The starting design was an 81-residue minibinder that lay against a mostly helical face of the anti-sigma factor antagonist from Carbonactinospora thermoautotrophica.

Target sequence (possibly one domain of the protein): MIAVEGEIDFTSAPALRQQVSQLLGDRHRQLILDLAEVQRCDSAGLACLVAMFRQLREDGGSLHLVGVRPTVHRLLEITSLHTLFPIHRTAADVPASAPDLG

Starting binder sequence: GPEYTVIVEEEFDKNGRLVRFEYDVFDRNGNRIFHFEANLGKQLSEENREILKEVFPAESDEELIERIREAIEELIRLLLQ

The two are predicted to dock like this:
């Protein structure tokens, strides 16, 4: 699980993608992003989420969001991105990942 | 080889301004994995409009729908890379 702080925008998105890539390089599992401290997400932030989703899907994994604040949650719904990566109230609501038989 | 099909519909008014667009993305089995539609002539709730204008700077609803279309196209491109 990765807790994200601040904003997901064009400035912060490259570092977040790099961090995620380093963690997932050896693990083909579900990623949980905790967005409880994320106040704002712009179009670059949305692109970042889609890129992570695509990368995880190619490796048989999944992307899940938890703690999404109301404004960001509404943005994900308006753009229909909530259909690509599930939004949960807490990490406990995220389904168990598939076995890694790699 | 790309395993996805993208279907695009766009409607323009008589001045050439975009007033509606729709994107559907299907996988190789024909399942729709992503769908997005925006329509200037239909109700965007005032609440949704305010949220969208914070993310996609625009001076008018016509400009807003253009900014959203450009953003959705980029998101689809990233999804299908």
């Amino acid at each position: 699980m990765i807790a994200v702080e601040g904003e997901i925008d064009f400035t912060s998105a490259p570092a977040l993608r790099q961090q995620v890539s380093q963690l997932l390089g050896d693990r083909h599992r579900q990623l949980i992003l905790d967005l409880a401290e994320v106040q704002r997400c712009d179009s670059a932030g949305l692109a970042c989420l889609v890129a992570m989703f695509r990368q995880l899907r190619e490796d048989g994994g999944s992307l899940h969001l938890v703690g999404v604040r109301p404004t960001v949650h509404r943005l994900l719904e308006i753009t229909s991105l909530h259909t690509l990566f599930p939004i949960h109230r807490t990490a406990a609501d995220v389904p168990a990942s598939a076995p890694d038989l790699g | 080889g790309p395993e996805y099909t993208v279907i695009v519909e766009e409607e323009f008014d008589k001045n050439g301004r975009l007033v509606r667009f729709e994107y559907d993305v299907f996988d190789r089995n024909g399942n729709r994995i992503f769908h997005f539609e925006a329509n200037l002539g239909k109700q965007l709730s005032e609440e949704n409009r305010e949220i969208l204008k914070e993310v996609f700077p625009a001076e008018s609803d016509e400009e807003l729908i253009e900014r959203i279309r450009e953003a959705i196209e980029e998101l689809i491109r990233l999804l299908l890379q």

On the binder's second helix, Leu75, Leu78 and Leu79 rested on a largely nonpolar surface formed by target Leu46, Ala47, Val50, Phe53 and Leu84. Its first helix covered target Arg74, Leu75 and Ile78, while Phe34 and Phe36 on its third strand met target Thr79, Ser80, Leu81 and Leu84. Target Arg54 and Arg57 hydrogen-bonded to the binder's backbone near its C terminus.

All structures and binding outcomes here were computed, and none was measured. Each mutant was built on the working design, the best so far, and compared with it. Residues belong to the binder unless marked as the target's.

## Mutant 1: Leu78Glu

Leu78Glu was predicted to strengthen binding. The leucine had rested on target Ala47. The glutamate kept the backbone hydrogen bond to target Arg54, lay against target Val50 and Ala51, and formed salt bridges with target Arg17 and Arg54. It probably suited this spot because its methylene groups could cover nonpolar surface while its carboxylate reached the arginines. This mutant became the working design.

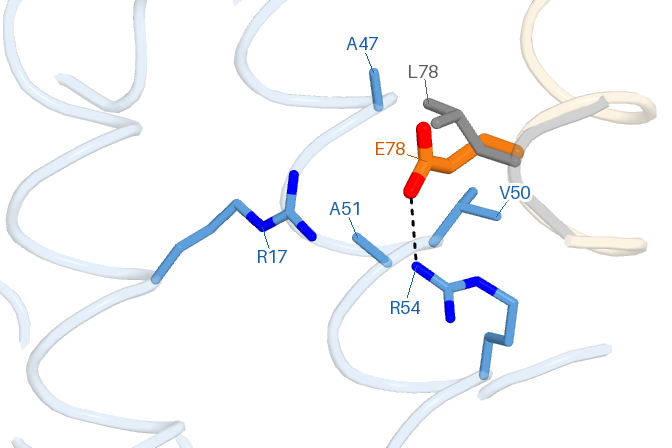
Leu78Glu near target Arg17, Val50 and Arg54, with the old side chain gray, the new one orange and target residues blue. Each close-up shows one of several predicted models, with close polar atoms joined by dashes; only those that persist from model to model count as bonds in the text.

## Mutant 2: Phe36Thr + Leu79Ile

Phe36Thr + Leu79Ile was predicted to impair binding. Thr36 replaced aromatic packing on target Thr79 with hydrogen bonds to that residue's backbone and to target Ser80. Ile79 still touched target Val50 and Leu84, but lost target Phe53 and the backbone hydrogen bond to target Arg57. Branching near the backbone may have shortened its reach, although either mutation could have been responsible. Neither was kept.

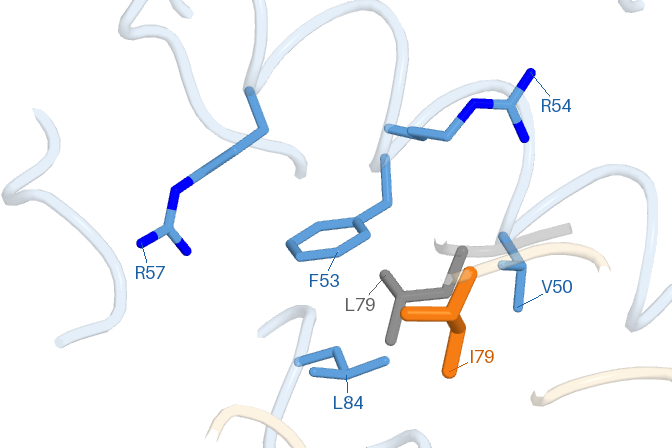
Leu79Ile beside target Val50, Phe53, Arg57 and Leu84.

## Mutant 3: Glu54Met

With Glu54Met, predicted affinity was lower. The glutamate, on the first helix, had only grazed target Arg40, and methionine made similarly faint contact with target Arg40 and Thr71. The contacts explained little, but a negative charge may have been useful near the arginine. Glu54 stayed.

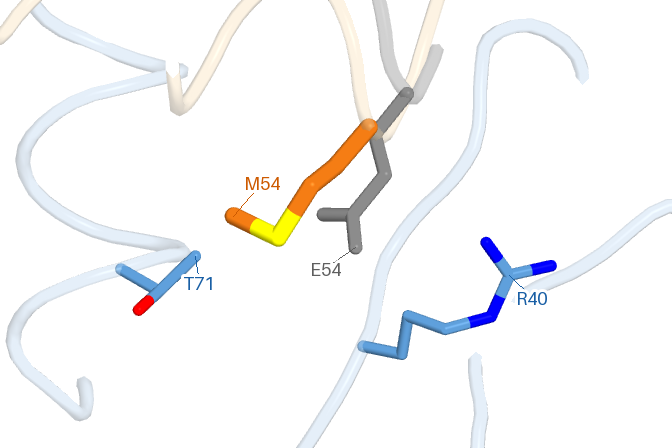
Glu54Met with target Arg40 and Thr71.

## Mutant 4: Phe36Thr + Glu46Pro + Ile68Leu

Phe36Thr + Glu46Pro + Ile68Leu ranked higher. Thr36 gave up the ring's contact with target Thr79 and hydrogen-bonded to target Ser80, a natural partner for a small hydroxyl side chain. Leu68 reached target Ile78, with which the isoleucine had made no lasting contact. Position 46 stayed off the interface.

The gain could not be assigned to one mutation, but Thr36 was evidently compatible with a better design, which cast suspicion on Ile79 in mutant 2. All three mutations entered the working design.

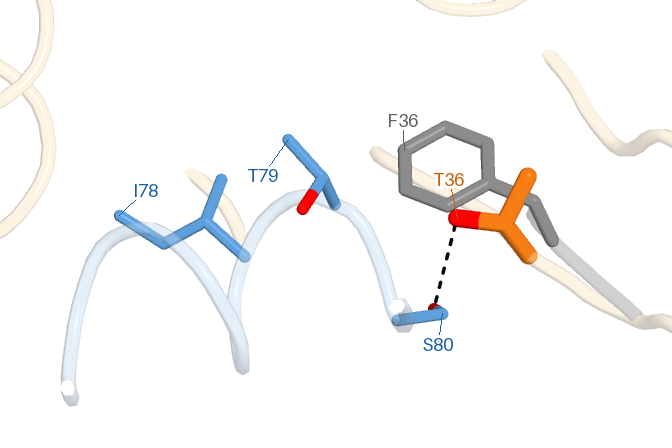
Phe36Thr beside target Ile78, Thr79 and Ser80.

## Mutant 5: Glu74Thr

Glu74Thr was predicted to be neutral. Although this position lay on the second helix next to Leu75, neither glutamate nor threonine engaged the target consistently, which probably explained the indifference. The working design was unchanged.

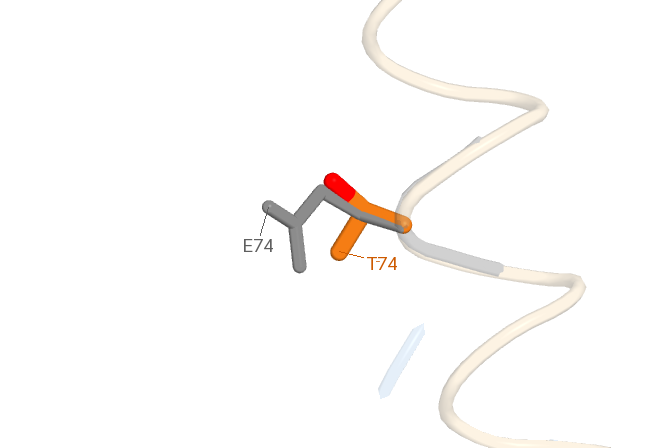
Glu74Thr, with no target residue close enough to be drawn.

## Mutant 6: Gln43Thr + Glu50Lys

Gln43Thr + Glu50Lys was predicted to improve binding. In a loop, Thr43 brushed target Ile78, whereas the glutamine had made no persistent contact. Position 50, on the first helix, did not engage the target with either charge, and Phe56 drew back from target Ser43. These small shifts did not account for the gain. Both mutations were carried forward.

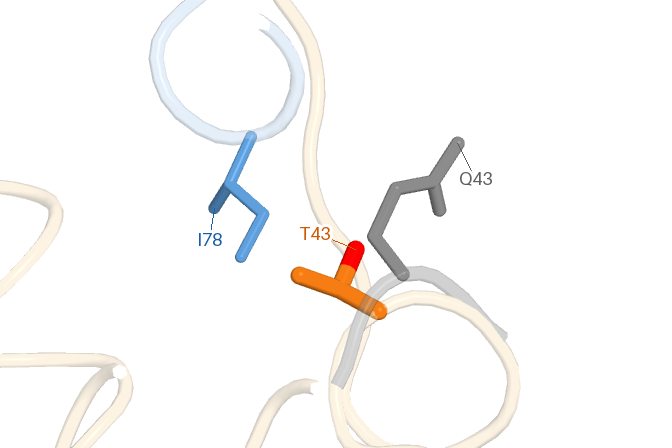
Gln43Thr near target Ile78.

## Mutant 7: Phe34Tyr + Glu54Asp

Phe34Tyr + Glu54Asp left predicted affinity about the same. Tyr34 kept its ring on target Ser80 and Leu84 and added a hydrogen bond to the backbone of target Thr79, but lost target Leu81. Asp54 formed a salt bridge and a backbone hydrogen bond with target Arg40. New polar contacts thus brought no net benefit, perhaps because they were offset by lost packing and the cost of shedding water. The pair was not adopted.

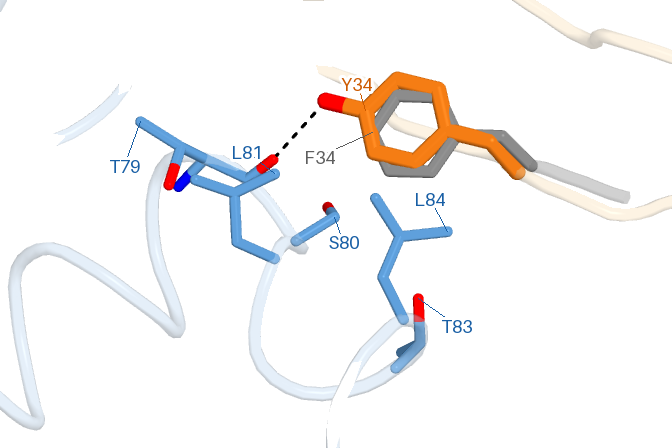
Phe34Tyr with target Thr79, Ser80, Leu81 and Leu84.

## Mutant 8: Val55Leu + Phe56Leu + Leu79Val

Val55Leu + Phe56Leu + Leu79Val ranked far lower. Leu55 retained target Asp42 and Leu75 and added target Ser43, while Leu56 lost a contact that had already been faint. Val79 still met target Val50 but fell short of target Phe53 and Leu84. That loss of hydrophobic packing was the likeliest cause, though it was not isolated. The mutant was discarded.

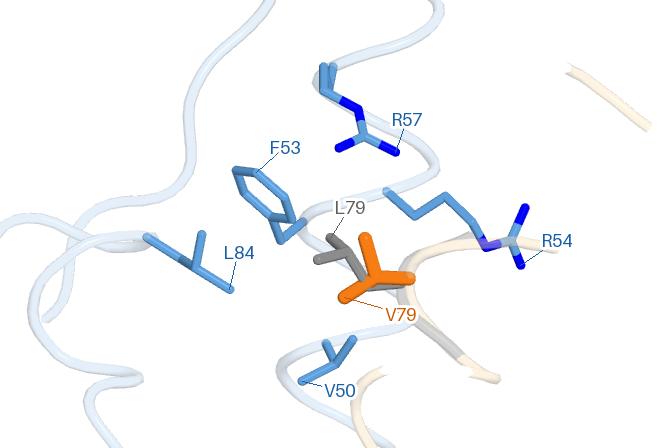
Leu79Val facing target Val50, Phe53 and Leu84.

## Mutant 9: Glu47Leu + Glu78Arg

Glu47Leu + Glu78Arg was predicted to weaken binding. Position 47 merely skimmed target Arg74 before and after. Arg78 kept the backbone hydrogen bond to target Arg54 and rested on target Ala47, but the salt bridges were gone and its positive charge now lay close to target Arg17. Repulsion in place of attraction plausibly explained the decline. Both glutamates were retained.

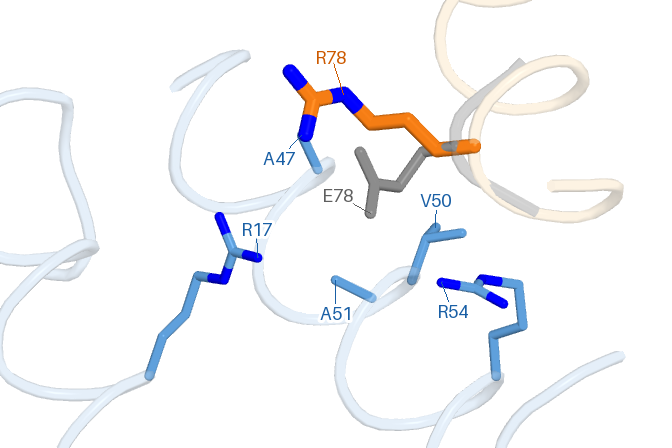
Glu78Arg near target Arg17, Ala47 and Arg54.

## Mutant 10: Leu79Trp

Leu79Trp was predicted to be deleterious. Tryptophan covered target Val50, Phe53 and Leu84, as leucine had, but the backbone hydrogen bond to target Arg57 disappeared. Phe34 and Leu75 also lost touch with target Leu81, despite some new packing elsewhere. The bulky ring seemed to shift the surrounding interface, suggesting that this site needed a particular shape as well as hydrophobicity. Leu79 remained.

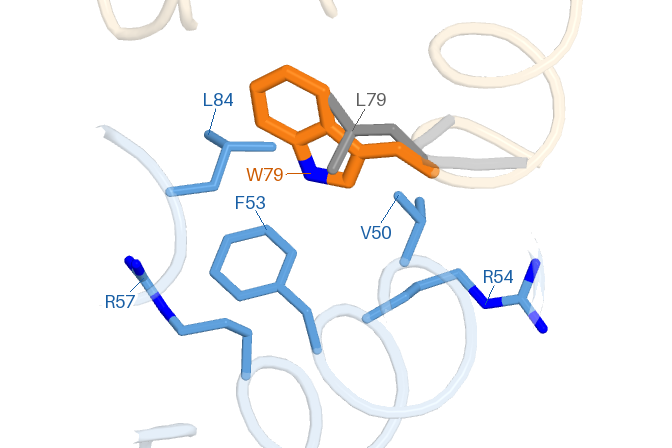
Leu79Trp against target Val50, Phe53, Arg57 and Leu84.

## Mutant 11: Phe34Leu

Phe34Leu lowered predicted affinity. Leucine still met target Ser80 and Leu84, but both it and Leu75 lost target Leu81. A backbone hydrogen bond gained between His35 and target Ser80 did not compensate. Tyrosine had also lost target Leu81 in mutant 7 without an overall penalty, so the broad aromatic ring may have mattered more than that particular contact. Phe34 was kept.

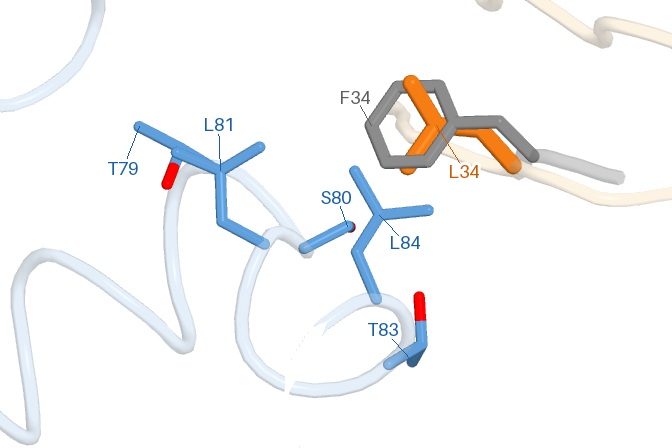
Phe34Leu beside target Ser80, Leu81 and Leu84.

## Mutant 12: Phe34Glu + His35Asn + Leu79Phe

Phe34Glu + His35Asn + Leu79Phe ranked much lower. The complex could not be modelled reliably, so its contacts were unknown. His35 had been marginal, but Phe34 and Leu79 had both covered target Leu84. Putting a charge and a larger ring on this shared nonpolar patch may have disrupted it. The working design stood.

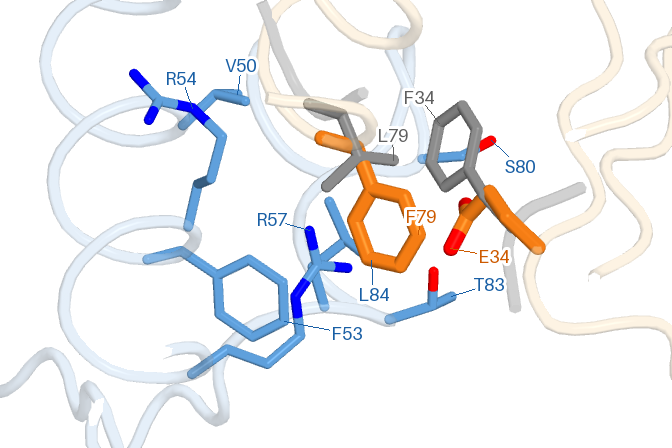
Phe34Glu and Leu79Phe laid onto the working design's pose, near target Phe53, Ser80 and Leu84.

## Mutant 13: Asn48Thr + Glu54Gln

Asn48Thr + Glu54Gln was predicted to impair binding. Asn48 had lain against target Arg74 and Ile78, which threonine scarcely reached. Gln54 traded a glancing contact with target Arg40 for one with target Thr71. Ile51 gained target Ile78, while Ile72 lost target Thr79. Looser packing at position 48 could have contributed, as could removal of the charge at position 54, echoing mutant 3. Neither mutation was retained.

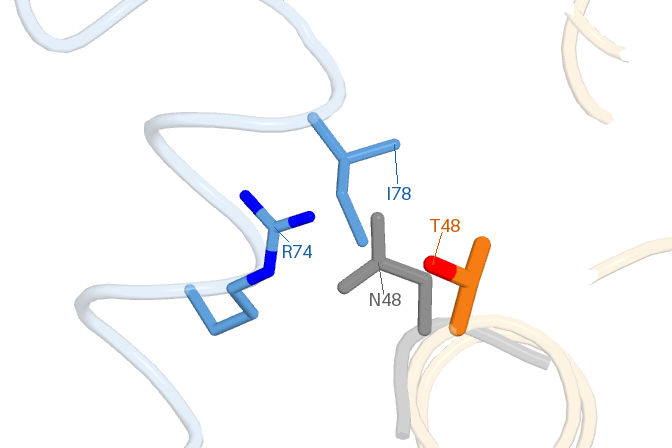
Asn48Thr with target Arg74 and Ile78.

## Mutant 14: Phe34Asn + Leu52Val + Leu79Asp

Phe34Asn + Leu52Val + Leu79Asp was predicted to be strongly deleterious. No dependable binding arrangement emerged. The mutations made the residues at positions 34 and 79 small and polar, and shortened the side chain that had met target Ile78. Despite the nearby arginines, aspartate was probably a poor match for target Val50, Phe53 and Leu84, though its share of the loss was unknown. The mutant was dropped.

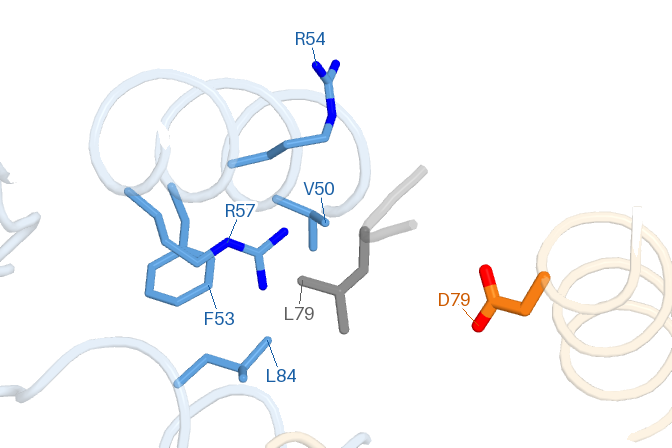
Leu79Asp superimposed on the working design's pose, by target Val50, Phe53, Arg57 and Leu84.

## Mutant 15: Leu68Ile

The reversion Leu68Ile was predicted to weaken binding. Leucine had packed against target Ile78, and isoleucine again failed to hold that contact. Since the two are isomers, the difference probably lay in shape, with leucine branching farther from the backbone. This supported a contribution from Leu68 to the gain in mutant 4, and it stayed.

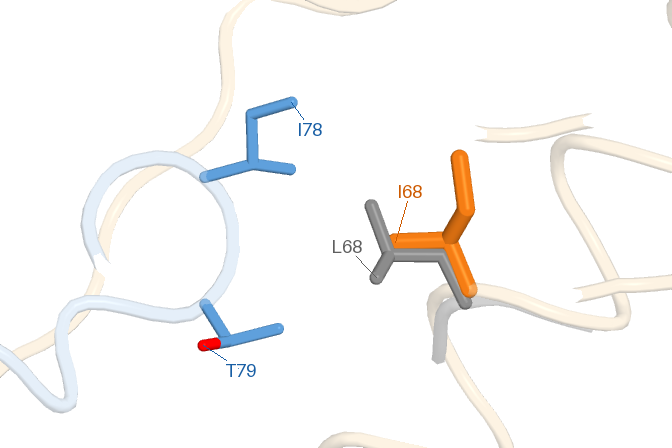
Leu68Ile near target Ile78 and Thr79.

## Mutant 16: Thr43Phe + Leu79Gln

For Thr43Phe + Leu79Gln, predicted affinity was far lower. The binder's placement was too uncertain to read contacts from. Thr43 had been at the fringe, near target Ile78, whereas Leu79 had been well embedded. An amide on its hydrophobic site was a plausible cause, although crowding by Phe43 could not be excluded. Neither mutation was adopted.

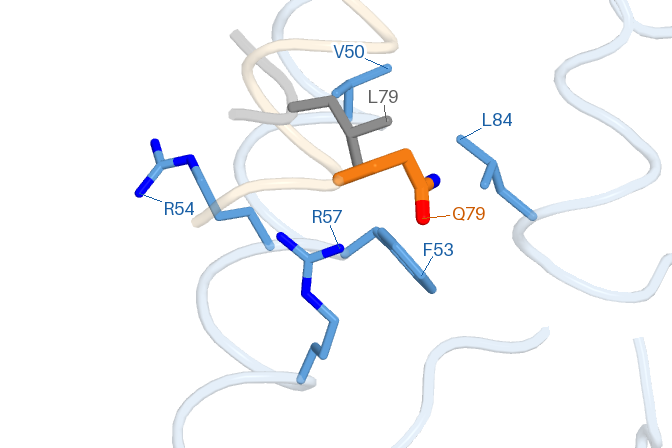
Leu79Gln overlaid on the working design's pose, with target Val50, Phe53 and Leu84.

## Mutant 17: Ile51Leu + Leu75Val + Leu79Gly

Ile51Leu + Leu75Val + Leu79Gly was predicted to impair binding severely. Leu51 kept target Arg74 and exchanged target Thr71 for target Leu75. Val75 held target Leu46, Ala47 and Leu81 and added target Val50. Gly79, lacking a side chain, left target Phe53 and Leu84 and lost the hydrogen bond to target Arg57. Glu78 also lost its packing and its salt bridge to target Arg54. Glycine may therefore have both emptied the site and loosened the helix end. The mutant was set aside.

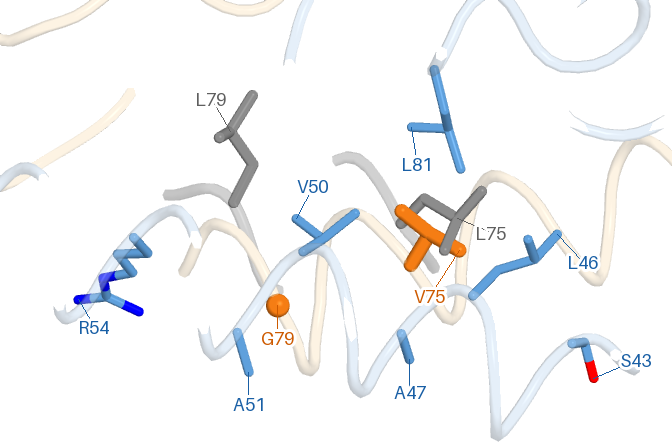
Leu75Val and Leu79Gly near target Leu46, Ala47, Val50, Arg54 and Leu81.

## Mutant 18: His35Gln + Leu79Gln

His35Gln + Leu79Gln ranked far below the working design. Position 35 remained in faint contact with target Ser80. Gln79 no longer packed on target Val50, Phe53 or Leu84, and its backbone hydrogen bond moved from target Arg57 to target Arg54, whose salt bridge with Glu78 was lost. Together with mutant 16, this pointed to the polar residue at position 79 as the main liability. The pair was rejected.

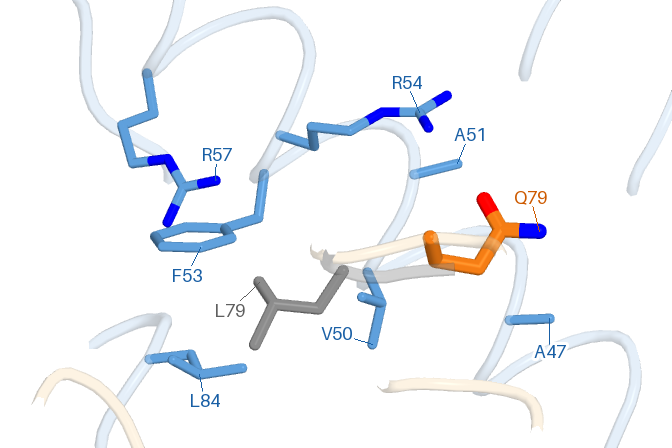
Leu79Gln with target Val50, Phe53, Arg54, Arg57 and Leu84.

## Mutant 19: Phe56Tyr + Pro57Glu + Glu78Leu

Phe56Tyr + Pro57Glu + Glu78Leu gave a lower predicted affinity. Tyr56 settled onto target Ser43, and position 57 remained clear of the target. Leu78 returned to target Ala47 without the salt bridges, while Leu68, Leu75 and Leu79 each lost some packing. The decline mirrored mutant 1 and was consistent with a preference for an acid at position 78. None of these mutations was kept.

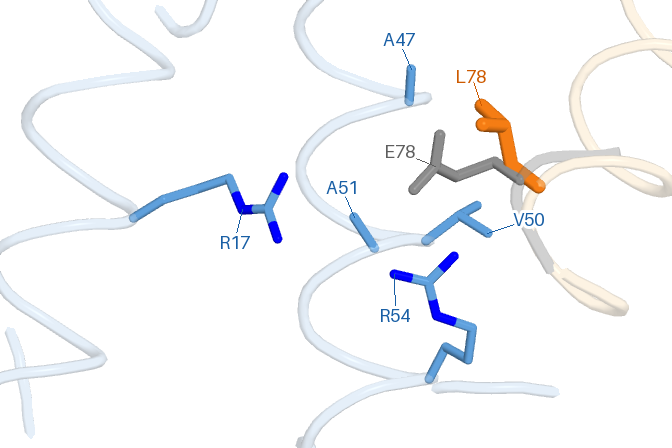
Glu78Leu beside target Arg17, Ala47 and Arg54.

## The final design

The best design overall was mutant 6, carrying Phe36Thr + Gln43Thr + Glu46Pro + Glu50Lys + Ile68Leu + Leu78Glu. It ranked far above the starting design, and its interface was predicted with confidence.

Final binder sequence: GPEYTVIVEEEFDKNGRLVRFEYDVFDRNGNRIFHTEANLGKTLSPENRKILKEVFPAESDEELIERLREAIEELIRELLQ

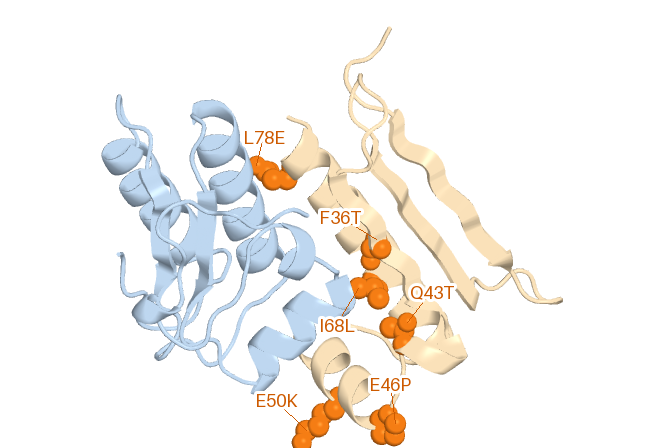
The final complex, with the target pale blue, the binder pale orange and side chains that differ from the start as orange spheres.

## What the target wants from a binder

The predictions favored a close hydrophobic fit with an acidic residue at its edge. Leu79 suited target Val50, Phe53 and Leu84, and every mutant that replaced it ranked lower, although only tryptophan was tried alone. Glu78 paired with target Arg17 and Arg54. Position 34 favored an aromatic ring over target Ser80 and Leu84, and position 68 favored leucine against target Ile78.

Supporting contacts, less directly tested, came from Thr36 hydrogen-bonding to target Ser80, from Asn48 beside target Arg74 and Ile78, and from nonpolar side chains at positions 51, 52, 55, 72 and 75. An acid appeared preferable at position 54, near target Arg40.

The predictions argued against polar, smaller, bulkier or beta-branched residues at position 79, a positive or nonpolar side chain at 78, loss of the ring at 34, and isoleucine at 68.